Varying an antibody Fv against a VapC45 PIN-like domain

The starting design is an antibody Fv that sits on its target, a VapC45 PIN-like domain-containing protein from Sphaerotilaceae, mainly through CDR-H2 and CDR-L3. Every structure and every effect on binding described here is a computed estimate, and none has been measured.

Target, possibly one domain of the full protein: MALNLKFLFDNNLSPHLAAGMAEFSKTDVRVAQVVHLRSRFAANTPDEIWLPALATEGGWSIISCDQFKKTTAERELVRRHGLCVFVLDKQWAGKPFWEMSANFVTWWPTILGVAELTSKAAYRVPYKRQGQKTLEQIRA

Starting design: VH: QVQLQESGPGLVKPSETLSLTCTVSGFSVSKNHSHWVRQAPGKGLEWLGVILYDGIALYNTPFTSRLTISVDTSKNQFSLKLSSVTAADTAVYYCARGIGDYFAHWGQGTLVTVSS VL: EIVLTQSPDFQSVTPKEKVTITCRASQSVRSVLHWYQQKPDQSPKLLIKHASTLISGIPSRFSGSGSGTDFTLTINSLEAEDAATYYCQQRIIMPATFGQGTKLEIK

Computed backbone of the complex, before any changes:
């Protein structure tokens, strides 16, 4: 029947982008929630706290940035908990808010499509959508 | 009324490229996820990959270097190309419509034999 | 990747009997487990989605149950037309995987 997709933008992404995508997603019955990490957890909440919390709830996909290194412990938490993760690659770094946000919107249908297909996957998202034929799967 | 129909050569020589097309009616490839699944003679079902309705393809790991799935929205078709085939690629190839996490509608299947 | 293991691989059955086929997943798939019937020389046909939801048009003698790792397909009163191979399938984790199949024949 209807899917109940939930998305969380991590700390390194704009809470304004997350709020905008939440509003746009009201037009899509497949999407139940789009939130920013800070709306659910206090500032500086460690990954060891919020990652297991989301995994326990189930049905969450995480939007994250590649320009911030994850520790070995953080990568293991994502792998162990079996979350659906979309990592924006380094090419997204340094883009003005409106440029980055417009470009992110072009990727949203793909992100929804992957989240519909599976509850556990990790994919790298390049900056430009145009011309892309596939996504790089990140080894979990 | 939903129909999927595979078409393409039934015989392919080793090392060449297997090429199939699925023609779809009763739904639009631009609004659905379209899958390829195969079945070696006397064997079980093996998922090959999917093309999302926005044109992004995702592949089963063993096939990422050899498999290309594409879509032609103007003809309401999607296609499979599998390069460098061997006898192990002999199978019935099915196209299928995915709804969520299951395969709701299947084509009739087409046997492709890889032989000299 | 999730491995789905079906039991039995093969069963010779008498019409009107109750038939049970099991599917065991190598890790939890919650209720995201589907059943297909494939008759000789035909494509697979979806019978049951999400462990227990019977597809419209499928006879009520078919039912499914289970969650987590252990699932069962039941045919309550077997008919001759039910001779086929049955597959379970998941896609809670990519890639989609199928069980190895259970072939039912009529005695």

Binder residues are marked HC (heavy chain) or LC (light chain), and unmarked residues belong to the target. Numbering runs sequentially along each chain and follows no antibody scheme.

HC H33, HC V50 and HC L52 lie against a target helix that includes T110, G113, E116 and L117. HC D54 forms a salt bridge with R129, HC I56 nestles between the helix and the loop running from R129 to T134, and HC L58 rests on Y123. CDR-L3 follows the target from L117 to K120, largely through backbone hydrogen bonds. Each step makes its replacements in the running best and is compared with it.

The binder bearing HC Y59H is predicted to stick to the target less well than the starting design. Both rings only graze T134, but with histidine the neighbouring HC A57 loses its backbone hydrogen bond to that residue. The tyrosine may help hold this stretch of CDR-H2 in position.

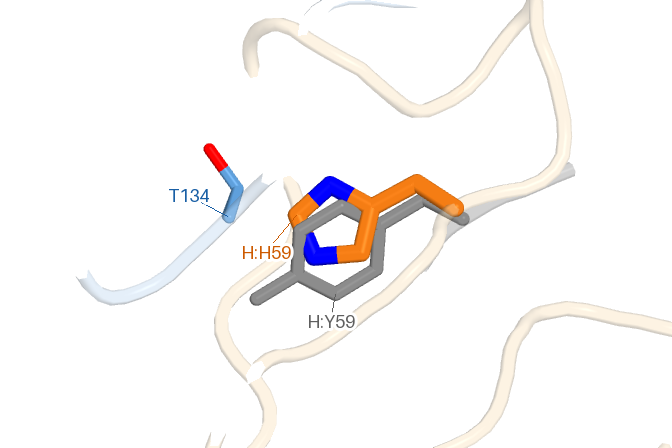
HC Y59H beside target T134, with the old side chain gray, the new one orange and target residues blue. These views use one predicted model apiece and draw its polar contacts as dashes; the description keeps to bonds found in a majority of the models.

For HC L52S, the computed verdict is strongly detrimental. Leucine covers T110, G113 and L117, whereas the serine variant finds no reliable placement on the target. A glycine leaves a shallow hollow on a helix surface, and serine is probably too small and polar to cover the one at G113.

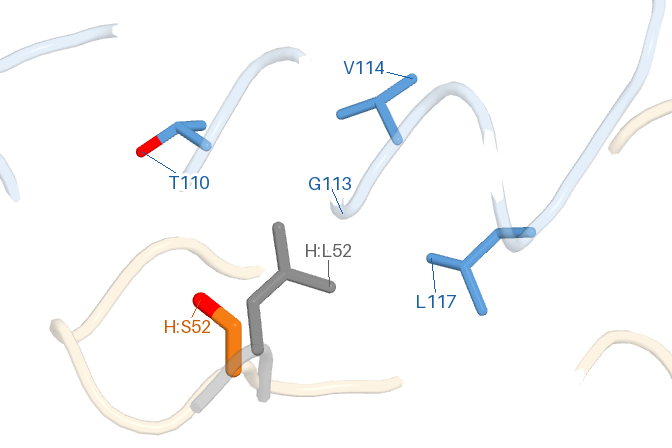
HC L52S, overlaid on the earlier pose, with target T110, G113, V114 and L117.

HC L52Y/HC D101Y, when placed in the running best, shifts predicted binding sharply for the worse. The pair removes the same leucine along with an aspartate that skims E116 and L117, and no dependable complex emerges. Two large rings may crowd the helix, but neither can be blamed alone.

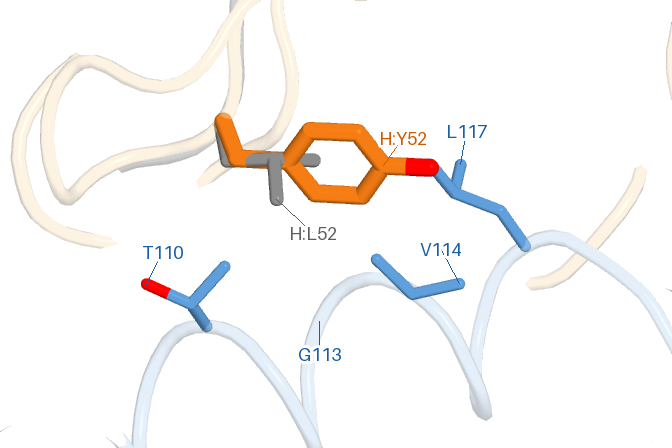
HC L52Y, overlaid on the earlier pose, with target T110, G113, V114 and L117.

With HC I56E, the binder is expected to hold the target far less well than the running best. Isoleucine fits among T110, R129, Q132, K133 and T134, while glutamate leaves the docking uncertain. The nearby positive residues might seem to invite an acid, but the cost of partly burying its charge probably outweighs the attraction.

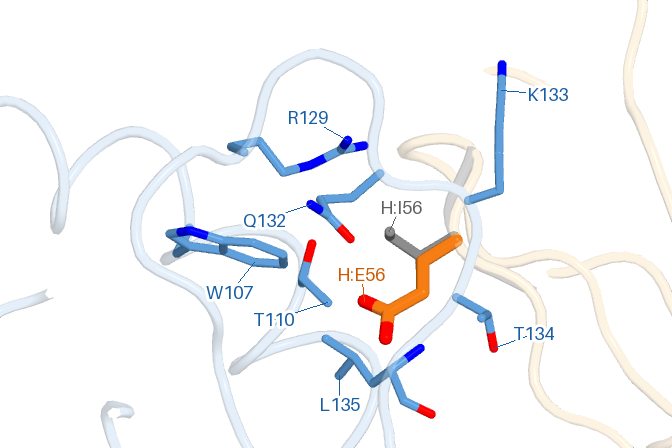
HC I56E, overlaid on the earlier pose, with target W107, T110, R129 and Q132 to L135.

The HC L58V variant is computed to be much worse. Leucine leans on Y123, and with valine the complex cannot be placed with confidence. Both are hydrophobic, so the likely difference is reach and shape: valine is a carbon shorter and branches closer to the backbone.

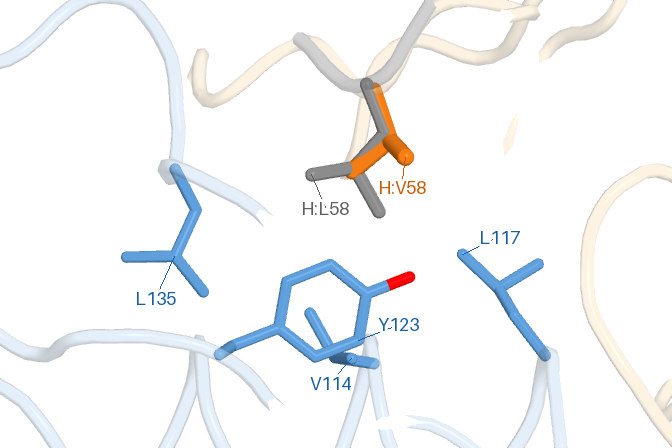
HC L58V with target V114, L117, Y123 and L135.

Placing HC I56Q in the running best gives a large unfavorable shift in predicted binding. The isoleucine's packing between helix and loop again gives way to an unresolved arrangement. Glutamine is neutral, which suggests that a flexible polar side chain suits this site poorly even without a charge.

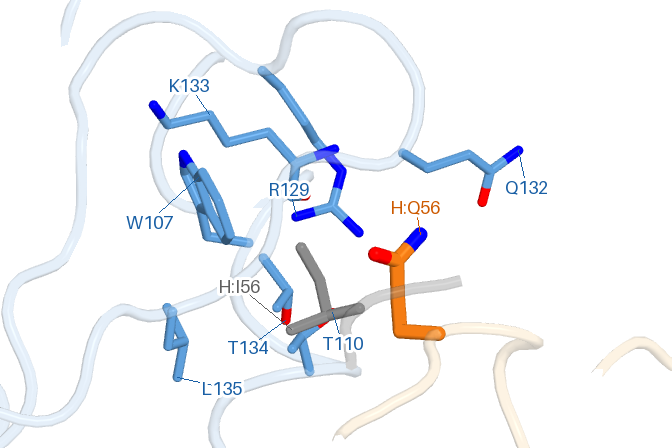
HC I56Q with target W107, T110, R129 and Q132 to L135.

The binder bearing LC I93G is predicted to stick far less well than the running best. Isoleucine lies along K120, and the glycine variant yields no trustworthy pose. In this setting, losing the side chain and loosening the backbone may unsettle CDR-L3.

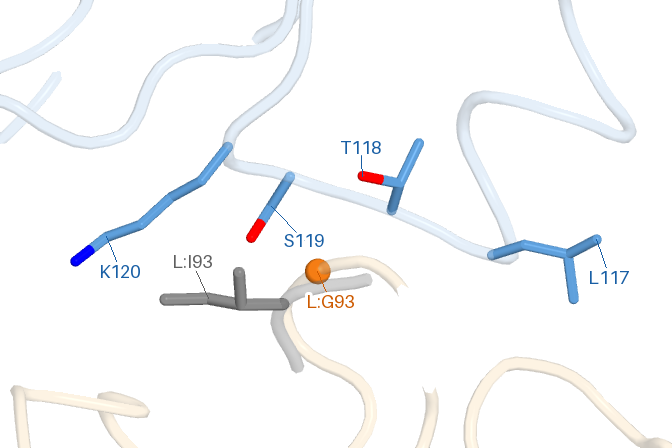
LC I93G with target L117, T118, S119 and K120.

For LC I92Y, the computed verdict is strongly beneficial. Tyrosine keeps the backbone hydrogen bonds that isoleucine makes to T118, S119 and K120, and adds packing against S119. Across the interface, HC L58 now also reaches L135. The broad ring plausibly covers loop surface that isoleucine leaves open, and this variant becomes the running best.

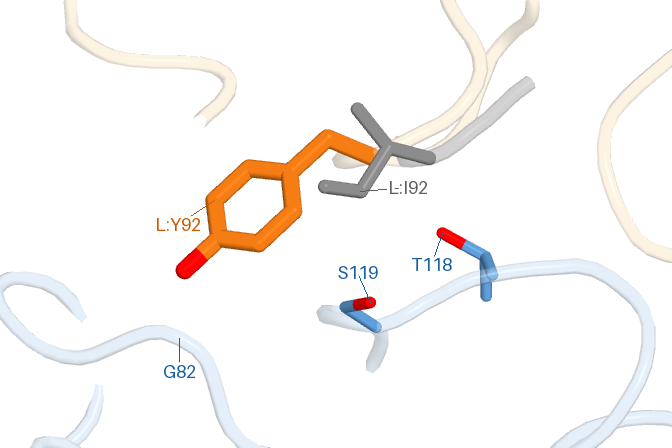
LC I92Y with target G82, T118 and S119.

LC I93G, now placed beside LC Y92, shifts modelled binding far in the unfavorable direction. Packing on K120 dwindles to faint contact with T118 and K120, and LC M94 loses its backbone hydrogen bond to T118. The tyrosine alone is apparently not enough to steady the loop around a glycine.

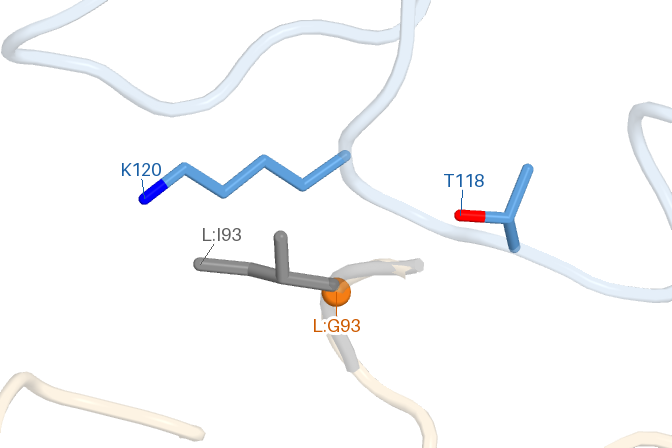
LC I93G with target T118 and K120.

A binder carrying HC Y59N/LC R30M is expected to stick less well than the running best. The tyrosine's light contacts with T134 and Q137 disappear, as does the arginine's hydrogen bond to the backbone of target A55. Neither new side chain engages the target consistently, and either replacement could account for the decline.

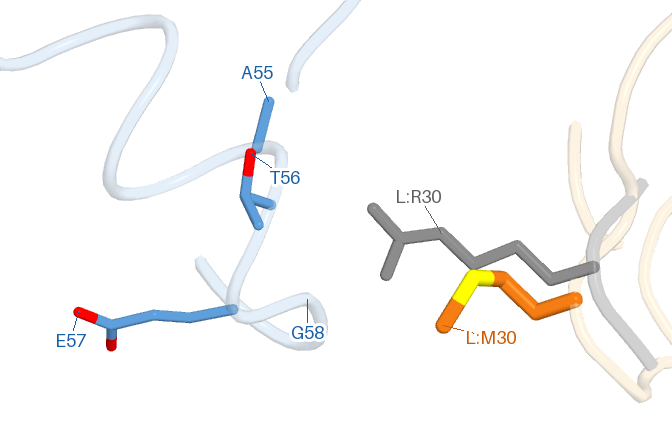
LC R30M with target A55, T56, E57 and G58.

The LC R91F variant is computed to be beneficial. Arginine donates a hydrogen bond to the L117 backbone, whereas phenylalanine presses against L117 and T118, and the backbone bond to T118 survives. HC V50 loses its packing on L117, and HC L52 its packing on T110 and L117. An uncharged ring beside the target's leucine seems worth those losses, and it is carried forward with LC Y92.

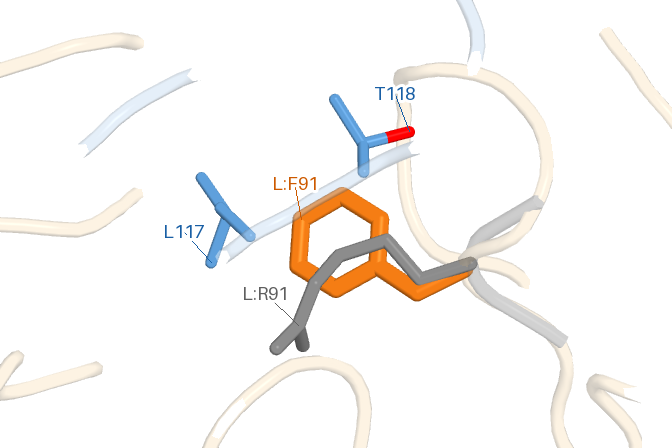
LC R91F with target L117 and T118.

HC I56H, when placed in the running best, shifts predicted binding unfavorably. Histidine still packs against T110 and K133, adds W107 and hydrogen bonds to the Q132 backbone. However, it gives up packing on R129, Q132 and T134, and HC D54 loses its backbone bond to R129. Although HC Y53 gains packing on target R30, the flat ring appears to fill this site less well than isoleucine.

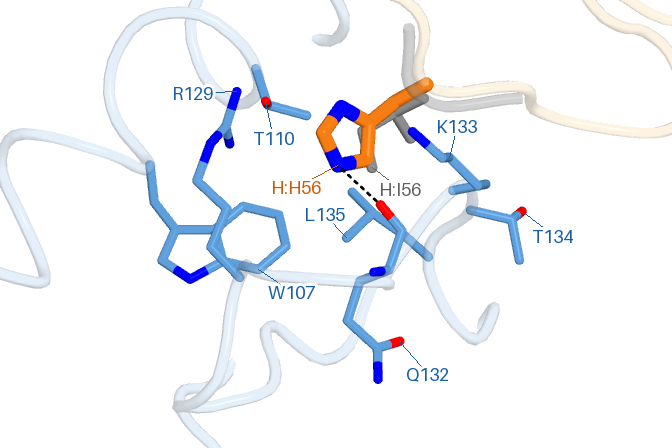
HC I56H with target W107, T110, R129 and Q132 to L135.

The binder bearing HC I56L/HC L58H is predicted to stick far less well than the running best. The replacements alter both the isoleucine between helix and loop and the leucine on Y123 and L135, and no convincing docked structure results. Changed branching at one position or added polarity at the other could be responsible.

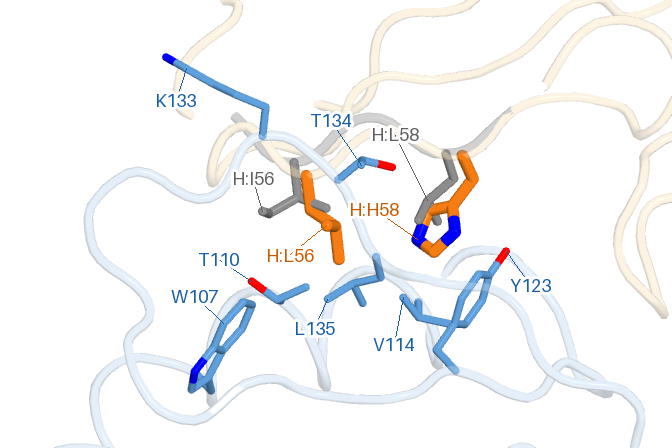
HC I56L/HC L58H, overlaid on the earlier pose, with target W107, T110, V114, Y123 and K133 to L135.

For HC A57V, the computed verdict is inconsequential. Alanine and valine make the same hydrogen bonds to K133 and T134 through their backbone, which probably explains the tolerance. Added packing of HC H33 on E116 and HC Y53 on target R30 brings no clear advantage, so alanine stays.

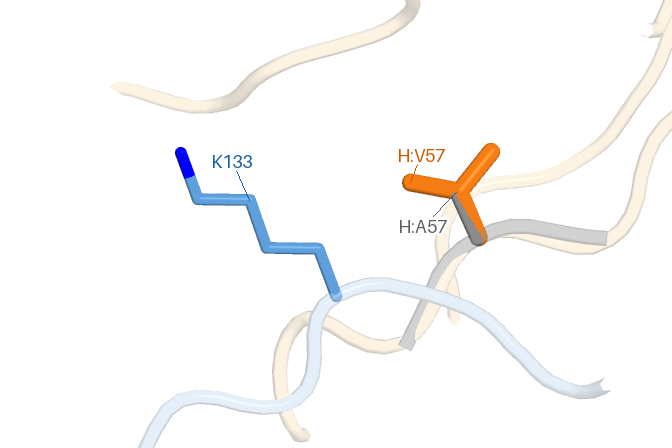
HC A57V with target K133.

HC G98S/LC I93G, when placed in the running best, shifts predicted binding favorably. The serine brushes L117, where glycine has no lasting contact, while HC H35 and HC V50 close onto L117 and HC H33 onto E116. LC G93 again gives up packing on K120, and that of HC L52 on G113 and LC M94 on T118 also goes. It is tempting to credit the serine, since LC I93G does badly alone. But LC F91 has arrived since those steps and may change what the loop tolerates, and no variant isolates HC G98S. Both replacements are carried forward.

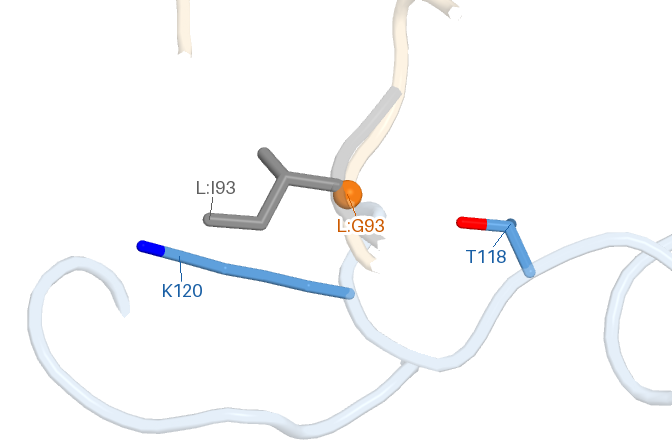
LC I93G with target T118 and K120.

With HC G100Y, the binder is expected to stick about as well as the running best. Glycine skims E116 and L117, whereas tyrosine hydrogen bonds to the backbone of target M1 and rests on target L3, and HC H33 gains packing on L117. Chain ends are often mobile, so contacts there may be worth little. Glycine is retained.

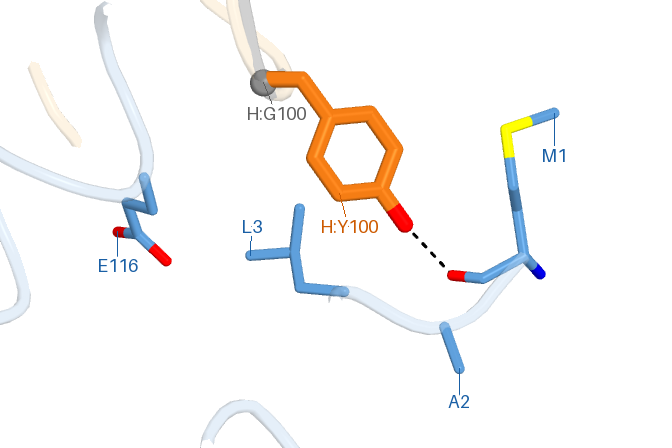
HC G100Y with target M1, A2, L3 and E116.

The HC A57D variant is computed to make little difference. Aspartate preserves alanine's backbone bonds and adds packing and a salt bridge with K133, which also bonds to the backbones of HC G55 and HC I69. The cost of drawing charges out of water may cancel these gains, and the replacement is not kept.

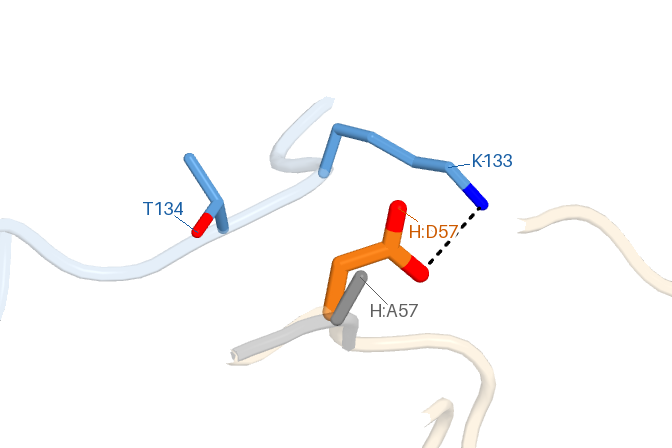
HC A57D with target K133 and T134.

The best design overall carries HC G98S/LC R91F/LC I92Y/LC I93G. It is predicted to bind far better than the start, with a confidently modelled interface.

Final design: VH: QVQLQESGPGLVKPSETLSLTCTVSGFSVSKNHSHWVRQAPGKGLEWLGVILYDGIALYNTPFTSRLTISVDTSKNQFSLKLSSVTAADTAVYYCARSIGDYFAHWGQGTLVTVSS VL: EIVLTQSPDFQSVTPKEKVTITCRASQSVRSVLHWYQQKPDQSPKLLIKHASTLISGIPSRFSGSGSGTDFTLTINSLEAEDAATYYCQQFYGMPATFGQGTKLEIK

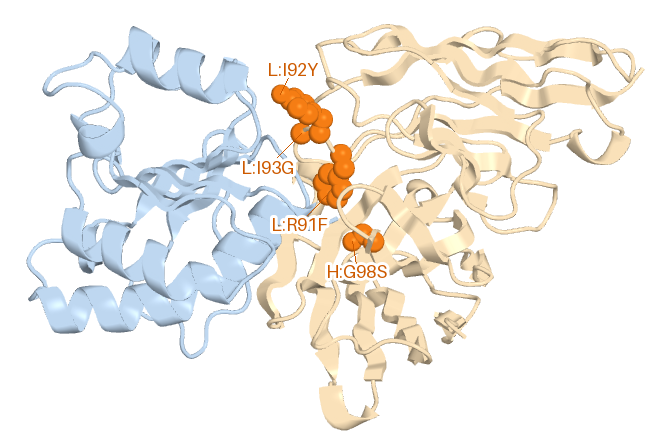
The whole final complex, with the target pale blue, the binder pale orange and side chains that differ from the start as orange spheres.

Against this target, the predictions favor a CDR-L3 that hydrogen bonds through its backbone to T118, S119 and K120 and presents aromatic side chains: LC F91 against L117 and T118, and LC Y92 against G82 and S119. In CDR-H2 they favor hydrophobic residues of particular shapes, with HC I56 between the helix and the R129 loop and HC L58 reaching Y123 and L135. Polar contacts from HC H33 to E116, HC Y53 to target R30 and HC D54 to T110 and R129 appear in both the starting and final models, though no step tests them.

The predictions disfavor polar residues at HC 56 and shortening HC L58 to valine. They also support keeping HC Y59 and HC L52, although the leucine is tested only before its packing fades. Glycine at LC 93 is favored only in the company of HC S98 and LC F91. HC 57 and HC 100 tolerate the replacements tried, but extra contacts there bring no predicted gain in binding.